Tuning an antibody against Vps28

A methionine at the tip of a helix marks this site on the protostome vacuolar protein sorting-associated protein 28 homolog (Vps28). Beside it lie a short loop and a helical face mixing nonpolar and charged side chains. Every structure and every effect on binding described here is computed, not measured.

Target: MCKYKMDCPAALERIKEGRPITIKDDKMNISKSIADFVSLSITVMDKLRMDMHAVDQIYPDLKELYEIMSRLSILPSDFEGRDKVKCWIDKLDGMTASDVLSESESRQLVFDIESSYNAFDRVLHTSS

Starting antibody Fv: VH: QVQLQQSGPELVKPGVSVKISCKASGYTFTNYAIYWVKQRPGQGLEWIGWIGPYRGKTKYNEKFKGKATLTADTSSSTASMQLSSLTSEDSAVYFCARFDGGIRGYWGQGTSVTVSS VL: DIVLTQSPASLAVSLGQRATISCRASESLSPLLSLLFNWYQQKPGQPPKLLIYRASTLESGIPARFSGSGSRTDFTLTINPVEADDVATYYCQQRNGDYLTFGSGTKLEIK

Co-folded model of the target and the binder:
Amino acid sequence: MCKYKMDCPAALERIKEGRPITIKDDKMNISKSIADFVSLSITVMDKLRMDMHAVDQIYPDLKELYEIMSRLSILPSDFEGRDKVKCWIDKLDGMTASDVLSESESRQLVFDIESSYNAFDRVLHTSS
Amino acid sequence: QVQLQQSGPELVKPGVSVKISCKASGYTFTNYAIYWVKQRPGQGLEWIGWIGPYRGKTKYNEKFKGKATLTADTSSSTASMQLSSLTSEDSAVYFCARFDGGIRGYWGQGTSVTVSS
Amino acid sequence: DIVLTQSPASLAVSLGQRATISCRASESLSPLLSLLFNWYQQKPGQPPKLLIYRASTLESGIPARFSGSGSRTDFTLTINPVEADDVATYYCQQRNGDYLTFGSGTKLEIK
Repeated sequence: MCKYKMDCPAALERIKEGRPITIKDDKMNISKSIADFVSLSITVMDKLRMDMHAVDQIYPDLKELYEIMSRLSILPSDFEGRDKVKCWIDKLDGMTASDVLSESESRQLVFDIESSYNAFDRVLHTSS
Repeated sequence: QVQLQQSGPELVKPGVSVKISCKASGYTFTNYAIYWVKQRPGQGLEWIGWIGPYRGKTKYNEKFKGKATLTADTSSSTASMQLSSLTSEDSAVYFCARFDGGIRGYWGQGTSVTVSS
Repeated sequence: DIVLTQSPASLAVSLGQRATISCRASESLSPLLSLLFNWYQQKPGQPPKLLIYRASTLESGIPARFSGSGSRTDFTLTINPVEADDVATYYCQQRNGDYLTFGSGTKLEIK
């Protein structure tokens, strides 16, 4: 289904051209991406724990989470965590802002976010 | 800029109740839980509970069930804690806190409650 | 329920030397839970002041002589070099789901 590759990485690097990427720059980018991913994942899970499960409460955070993962050059093009989040975005696109996730949908979303983090954490450990 | 402003000190007699407040600003109040923490003089920090302001959902440390009651008023962006049946054991500084994505903590300045006869 | 065991309870260090404060979790924390770990400094009459979050990230405005490390069961706050302004009590803090847990504190003094 998701056969589209991310935009060409070389083109993105040329937009940032003029300075080489160093080992310190790579570590800072990964560290910031981990922080953003963790913070936003926890924010969504906390909202769900607080019974905030209307579409307009969750959808913006999921979109941002997807964008974080889409900018991470370290992630493989078929990263399963990104695909899981995209599936939720597509599902919520078919709903209205005031629609509410069921309790089972909320639990599945929490599980899918946790699984996305676990897959992300494995990529970080494999890449090192 | 996230800020949590707590109500002023309370001096109360044993057996009564007291309500302390925590007014939030600089963020969307309903998006984050407010945590409450107790610190007795010369002692460490102890978690009481949290409240999700949007729906009023609460979670308590078992030690404080029956002692503390958490509420939130979304129209004033204010979380409150009521402490009931006060004893000298309840004399402490009480803090409210909010965590950014469950990680980075923002703390109120503390509210001193002194229970004396 | 996770218990944080903080050691030592008090520590006296000469100016310019290294102070090391340990915090041990009663259970091995997952990678995610290891990132829900903070260090605070507290001076009398003040709220806890955040020093380190995500186990090792320095809070804005905190001097680089403060650092944090660790994961899973063992976490460390290091102050190097110790300065007079560092006289305070230090607390570790961890969040596990709904539960918020604090270490018992370490009082740092200059000898």

Residues are numbered sequentially along each chain. Antibody residues carry HC (heavy chain) or LC (light chain), and unprefixed residues belong to the target. At the start, HC Ala33, HC Trp50 and HC Lys57 surround that methionine, Met50, while LC leucines cover Val38 and Ile42. Each variant is built on the running best and compared with it.

What follows from HC p.Tyr54Ile + LC p.Arg95His + LC p.Asp98Thr? Prediction: a large loss. HC Tyr54 lay against Met52 and hydrogen-bonded to Gln57, LC Arg95 formed a salt bridge with Asp46, and LC Asp98 grazed Arg49. The variant cannot be placed reliably, so its contacts are unknown. Isoleucine cannot make that hydrogen bond and histidine is mostly uncharged, so both polar links are plausible casualties.

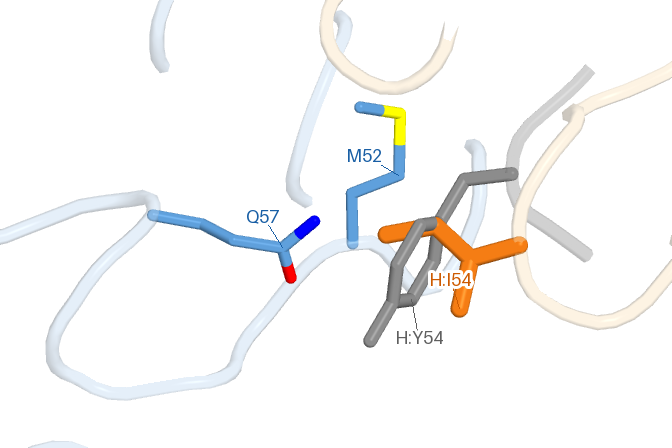
HC p.Tyr54Ile near Met52 and Gln57, with the old side chain gray, the new one orange and target residues blue. In every panel, a dashed line is a polar contact in that particular model; the discussion ignores those that don't recur across predictions.

How does HC p.Ala33Val + HC p.Ile103Thr + LC p.Arg54Tyr fare? Prediction: it ranks about level, and the starting design stays. HC Val33 keeps the Met50 contact. The smaller, polar HC Thr103 lets go of Val38, while LC Tyr54 settles against Ile30 and Ala35, where arginine only brushed Ala35. The pose shifts, and the gains and losses may cancel.

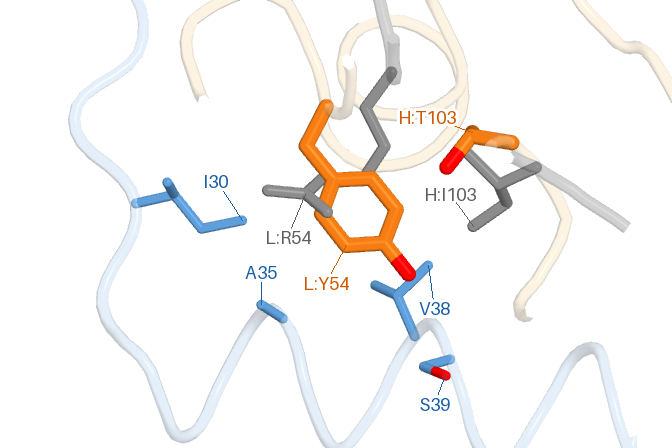
LC p.Arg54Tyr and HC p.Ile103Thr with Ile30, Ala35, Val38 and Ser39.

What about HC p.Asp100Glu + HC p.Gly102Ala + LC p.Pro31Ser? Prediction: the variant ranks lower. LC Ser31 hydrogen-bonds to Asp121, which proline merely rested against. Neither acid at HC 100 holds the target, and HC Ala102 adds only faint contact with Val38 and Ile42. These contacts do not explain the loss.

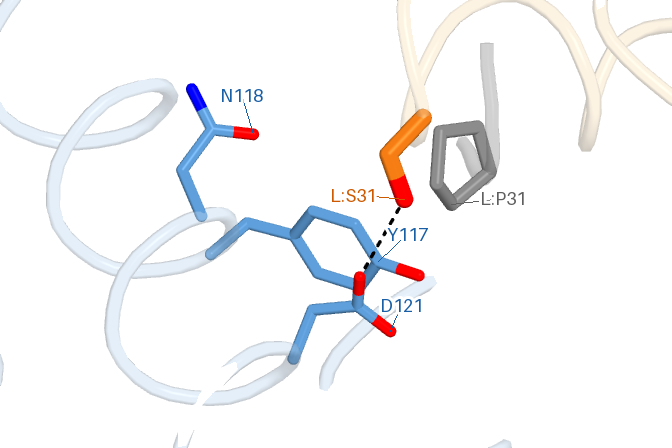
LC p.Pro31Ser with Tyr117, Asn118 and Asp121.

What does HC p.Arg55Lys + LC p.Gly97Phe do? Prediction: it is expected to enhance affinity, and it becomes the running best. HC Lys55 keeps arginine's contact with Asp51, including the hydrogen bond to its backbone. Where glycine made no lasting contact, LC Phe97 lays its ring against Ile42, Met45 and Arg49, and its backbone hydrogen-bonds to Arg49. Covering this partly nonpolar patch is a plausible source of the gain, though the swaps are not tested separately.

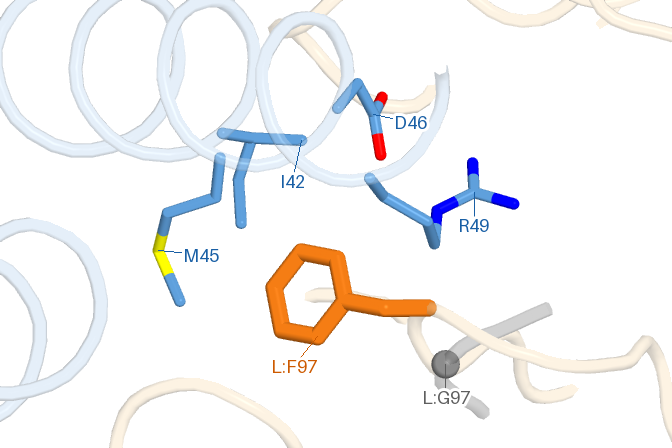
LC p.Gly97Phe with Ile42, Met45, Asp46 and Arg49.

Where does LC p.Pro31Ser + LC p.Leu35Gln land? Prediction: essentially no change, so neither swap is kept. In CDR-L1, serine turns proline's contacts with Tyr117 and Asp121 into hydrogen bonds. Glutamine retains leucine's contact with Val38 but loses Tyr117, and HC Ile103 picks up Ser39. Polar bonding may simply offset lost nonpolar contact.

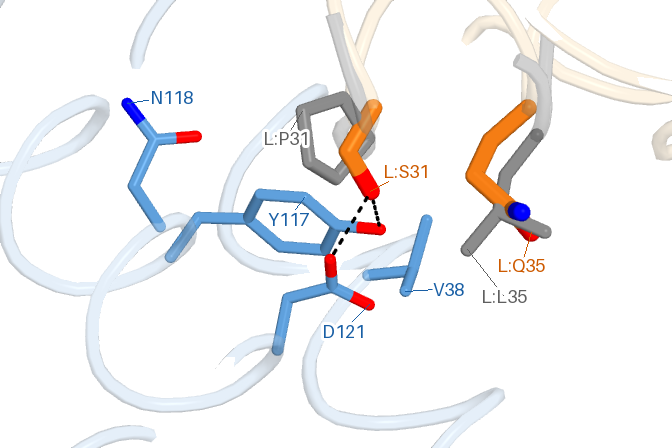
LC p.Pro31Ser and LC p.Leu35Gln with Val38, Tyr117, Asn118 and Asp121.

What comes of HC p.Asn31Val + LC p.Leu36Phe + LC p.Arg54Val? Prediction: a loss. Either residue at HC 31 only skims Lys47, Met50 and Met52, and LC Val54 gives up a faint contact with Ala35. LC Phe36 meets Ile42 as leucine did, but LC Phe97 loses that residue, suggesting that the two rings compete for room.

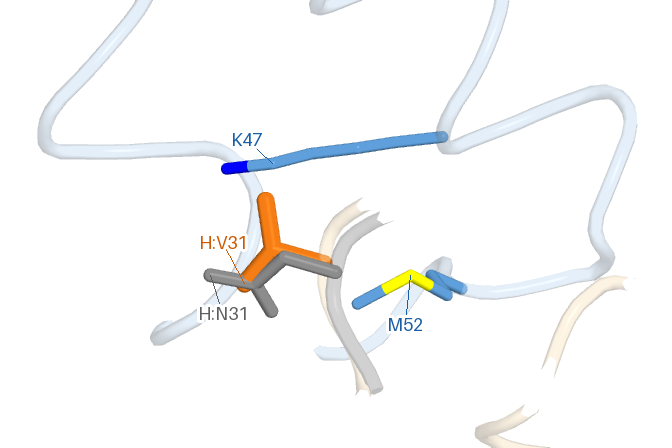
HC p.Asn31Val with Lys47 and Met52.

And HC p.Asn31Val + HC p.Trp50Tyr? Prediction: this pair ranks worse. HC Val31 again stays at the fringe. HC Trp50 covered Arg49 and Met50, whereas the smaller tyrosine hardly reaches Arg49, and LC Leu32 trades Ile42 for Tyr117, Phe120 and Asp121. Lost aromatic surface may matter, but the valine shared with the previous variant is also suspect.

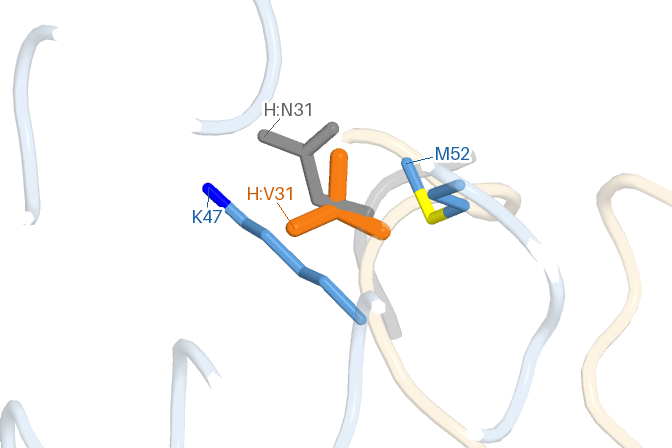
HC p.Asn31Val in this variant, with Lys47 and Met52.

How does HC p.Gly52Asn + HC p.Gly102Ala compare? Prediction: it is expected to reduce affinity sharply. HC Asn52 presses against Met50 and hydrogen-bonds to its backbone, where glycine was scarcely in contact. However, HC Lys57 loses Met50, HC Lys55 loses its bond to the Asp51 backbone, and HC Ala102 lacks glycine's backbone bond to Ser39. A new side chain in a snug loop may displace more than it adds.

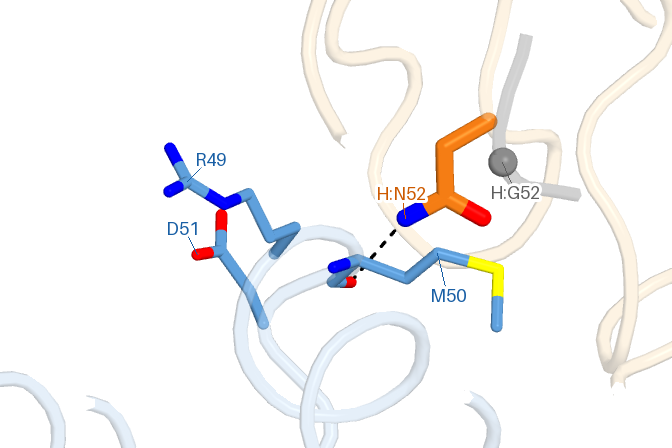
HC p.Gly52Asn with Arg49, Met50 and Asp51.

What happens with HC p.Gly102Ala + LC p.Asn96Lys + LC p.Phe97Ser? Prediction: it ranks about the same and is not adopted. The bond from HC 102 to Ser39 goes again, LC 96 stays off the target, and LC Ser97 keeps only a trace of contact with Arg49. Meanwhile LC Ser30 bonds to Asp121, and LC Pro31 moves onto Leu124 and His125. These new contacts may compensate, so the phenylalanine is not indispensable, nor is HC Ala102 always costly.

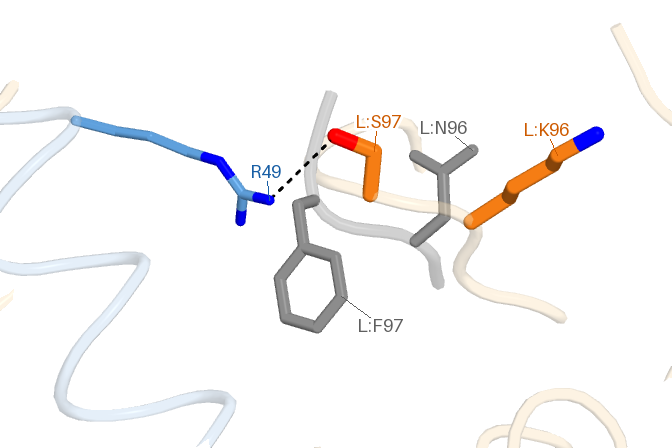
LC p.Phe97Ser and LC p.Asn96Lys near Arg49, with the old binder laid onto the new pose.

What is the effect of HC p.Lys57Tyr + HC p.Gly101Arg + LC p.Leu35Ile? Prediction: the variant ranks far lower. HC Lys57 formed a salt bridge with Asp51, bonded to the Arg49 backbone and lay against Met50; neutral tyrosine merely touches Asp51. HC Arg101 reaches Leu40 and pairs with Glu64, where glycine skimmed the helix around Ser39. LC Ile35 keeps Val38 but exchanges Tyr117 for Ile34 and Ala35. The pose shifts, and the new contacts apparently fail to repay the old.

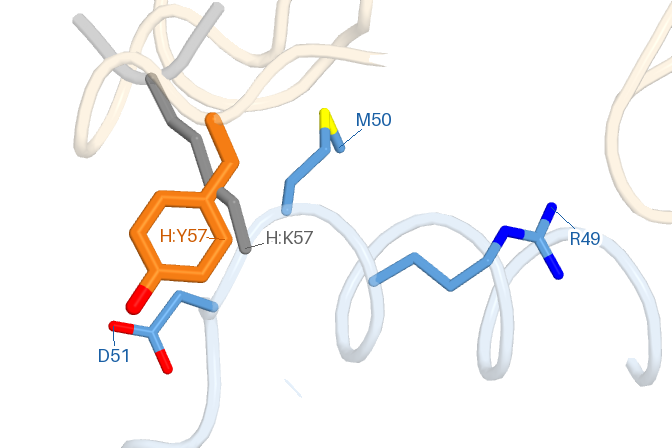
HC p.Lys57Tyr with Arg49, Met50 and Asp51.

How does HC p.Tyr32Asn + LC p.Pro31Ser + LC p.Leu35Gln rank? Prediction: higher, and all three swaps enter the running best. LC Ser31 again bonds to Tyr117 and Asp121, and LC Gln35 keeps Val38. That pair alone was neutral, so HC Asn32 makes the difference in this setting. Like tyrosine, it only brushes Met50, so its effect is probably indirect. HC Gly101 gains a backbone bond to Ser39, while HC Lys55 loses its bond to the Asp51 backbone.

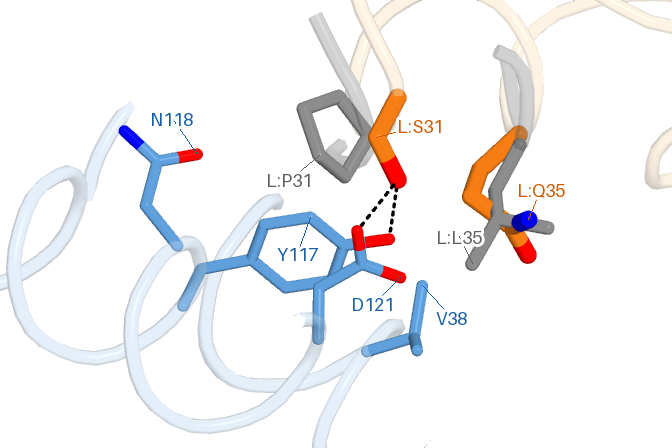
LC p.Pro31Ser and LC p.Leu35Gln in this variant, with Val38, Tyr117, Asn118 and Asp121.

What does HC p.Tyr54Trp + LC p.Ser34Gln + LC p.Asn96Thr bring? Prediction: a gain, making this the running best. HC Trp54 gives up tyrosine's hydrogen bond to Gln57 but still lies against Met52 and Gln57. Neither LC position holds the target before or after. A broader ring suits methionine's flexible, nonpolar side chain and may explain the gain, although the LC swaps could act through loop shape.

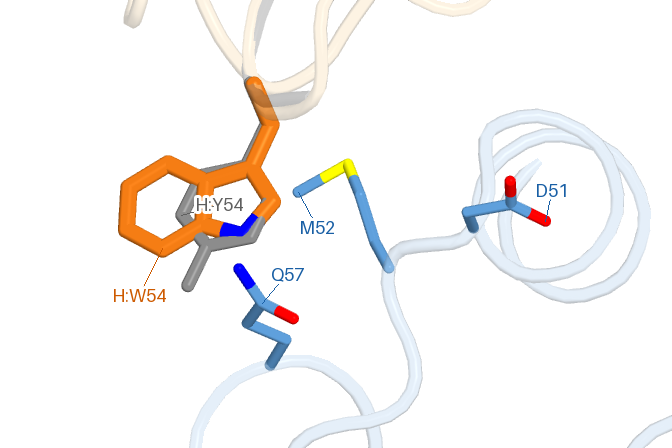
HC p.Tyr54Trp with Asp51, Met52 and Gln57.

What results from HC p.Lys55Asn + HC p.Gly102Lys? Prediction: it is expected to impair binding severely. HC Asn55 bonds to the Asp51 backbone but removes a positive charge beside that acid. HC Lys102 only grazes Ser39, where glycine sat near Ile42, Thr43 and Asp46. HC Trp54 moves from Gln57 toward Met50, and HC Lys57 loses its bond to Arg49. Lost charge, added bulk or both may unsettle the heavy chain.

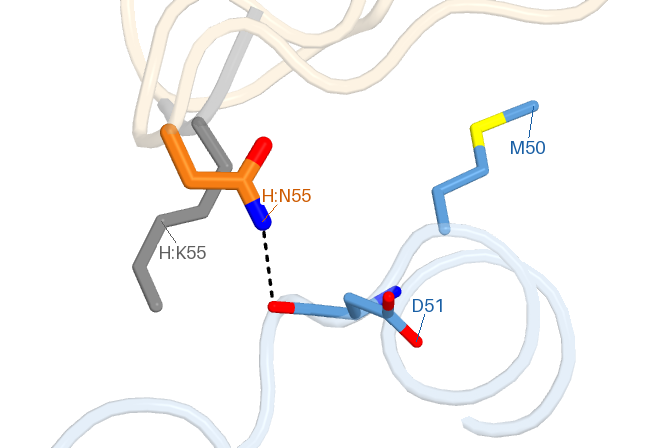
HC p.Lys55Asn with Met50 and Asp51.

How does HC p.Trp54His + LC p.Gln35Leu do? Prediction: it ranks worse. HC His54 keeps Met52 and hydrogen-bonds to Gln57, but offers a smaller ring. LC Leu35 adds Ile42 to glutamine's contacts with Val38 and Tyr117, yet LC Leu32 loses Ile42 and LC Ser31 loses a bond to Tyr117. Either swap could be responsible.

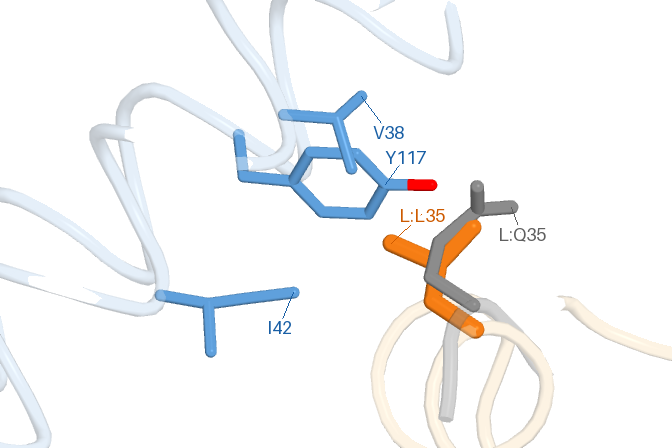
LC p.Gln35Leu with Val38, Ile42 and Tyr117.

The overall best carries HC p.Tyr32Asn + HC p.Tyr54Trp + HC p.Arg55Lys + LC p.Pro31Ser + LC p.Ser34Gln + LC p.Leu35Gln + LC p.Asn96Thr + LC p.Gly97Phe. It ranks far higher than the start, and its interface is modelled with confidence.

Final sequence: VH: QVQLQQSGPELVKPGVSVKISCKASGYTFTNNAIYWVKQRPGQGLEWIGWIGPWKGKTKYNEKFKGKATLTADTSSSTASMQLSSLTSEDSAVYFCARFDGGIRGYWGQGTSVTVSS VL: DIVLTQSPASLAVSLGQRATISCRASESLSSLLQQLFNWYQQKPGQPPKLLIYRASTLESGIPARFSGSGSRTDFTLTINPVEADDVATYYCQQRTFDYLTFGSGTKLEIK

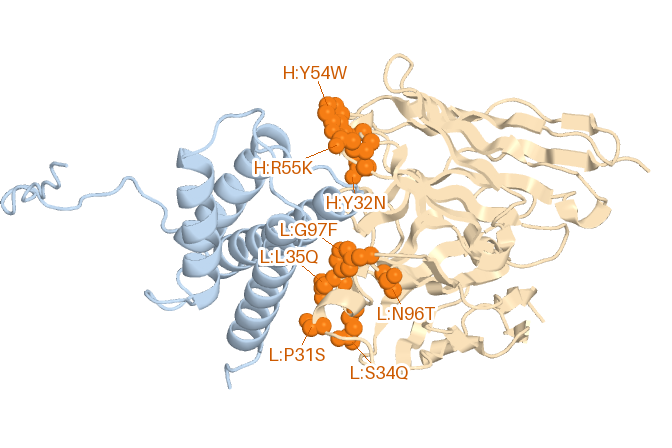
The whole final complex, with the target pale blue, the binder pale orange and side chains that differ from the start as orange spheres.

For this target, the predictions favor a large aromatic at HC 54 against Met52 and Gln57, and positive side chains at HC 55 and HC 57 beside Asp51 and at LC 95 beside Asp46. They favor nonpolar cover for Ile42 from LC Leu32, LC Leu36, HC Ile103 and the replaceable LC Phe97. Polar LC Ser31, bonding to Tyr117 and Asp121, and LC Gln35 on Val38 are favored when joined by HC Asn32.

Since most swaps came in groups, the cautions are tentative. The predictions argue against removing those positive charges, shrinking the rings at HC 50 and HC 54, placing valine at HC 31, or replacing the glycines at HC 52, HC 101 and HC 102 with bulky side chains.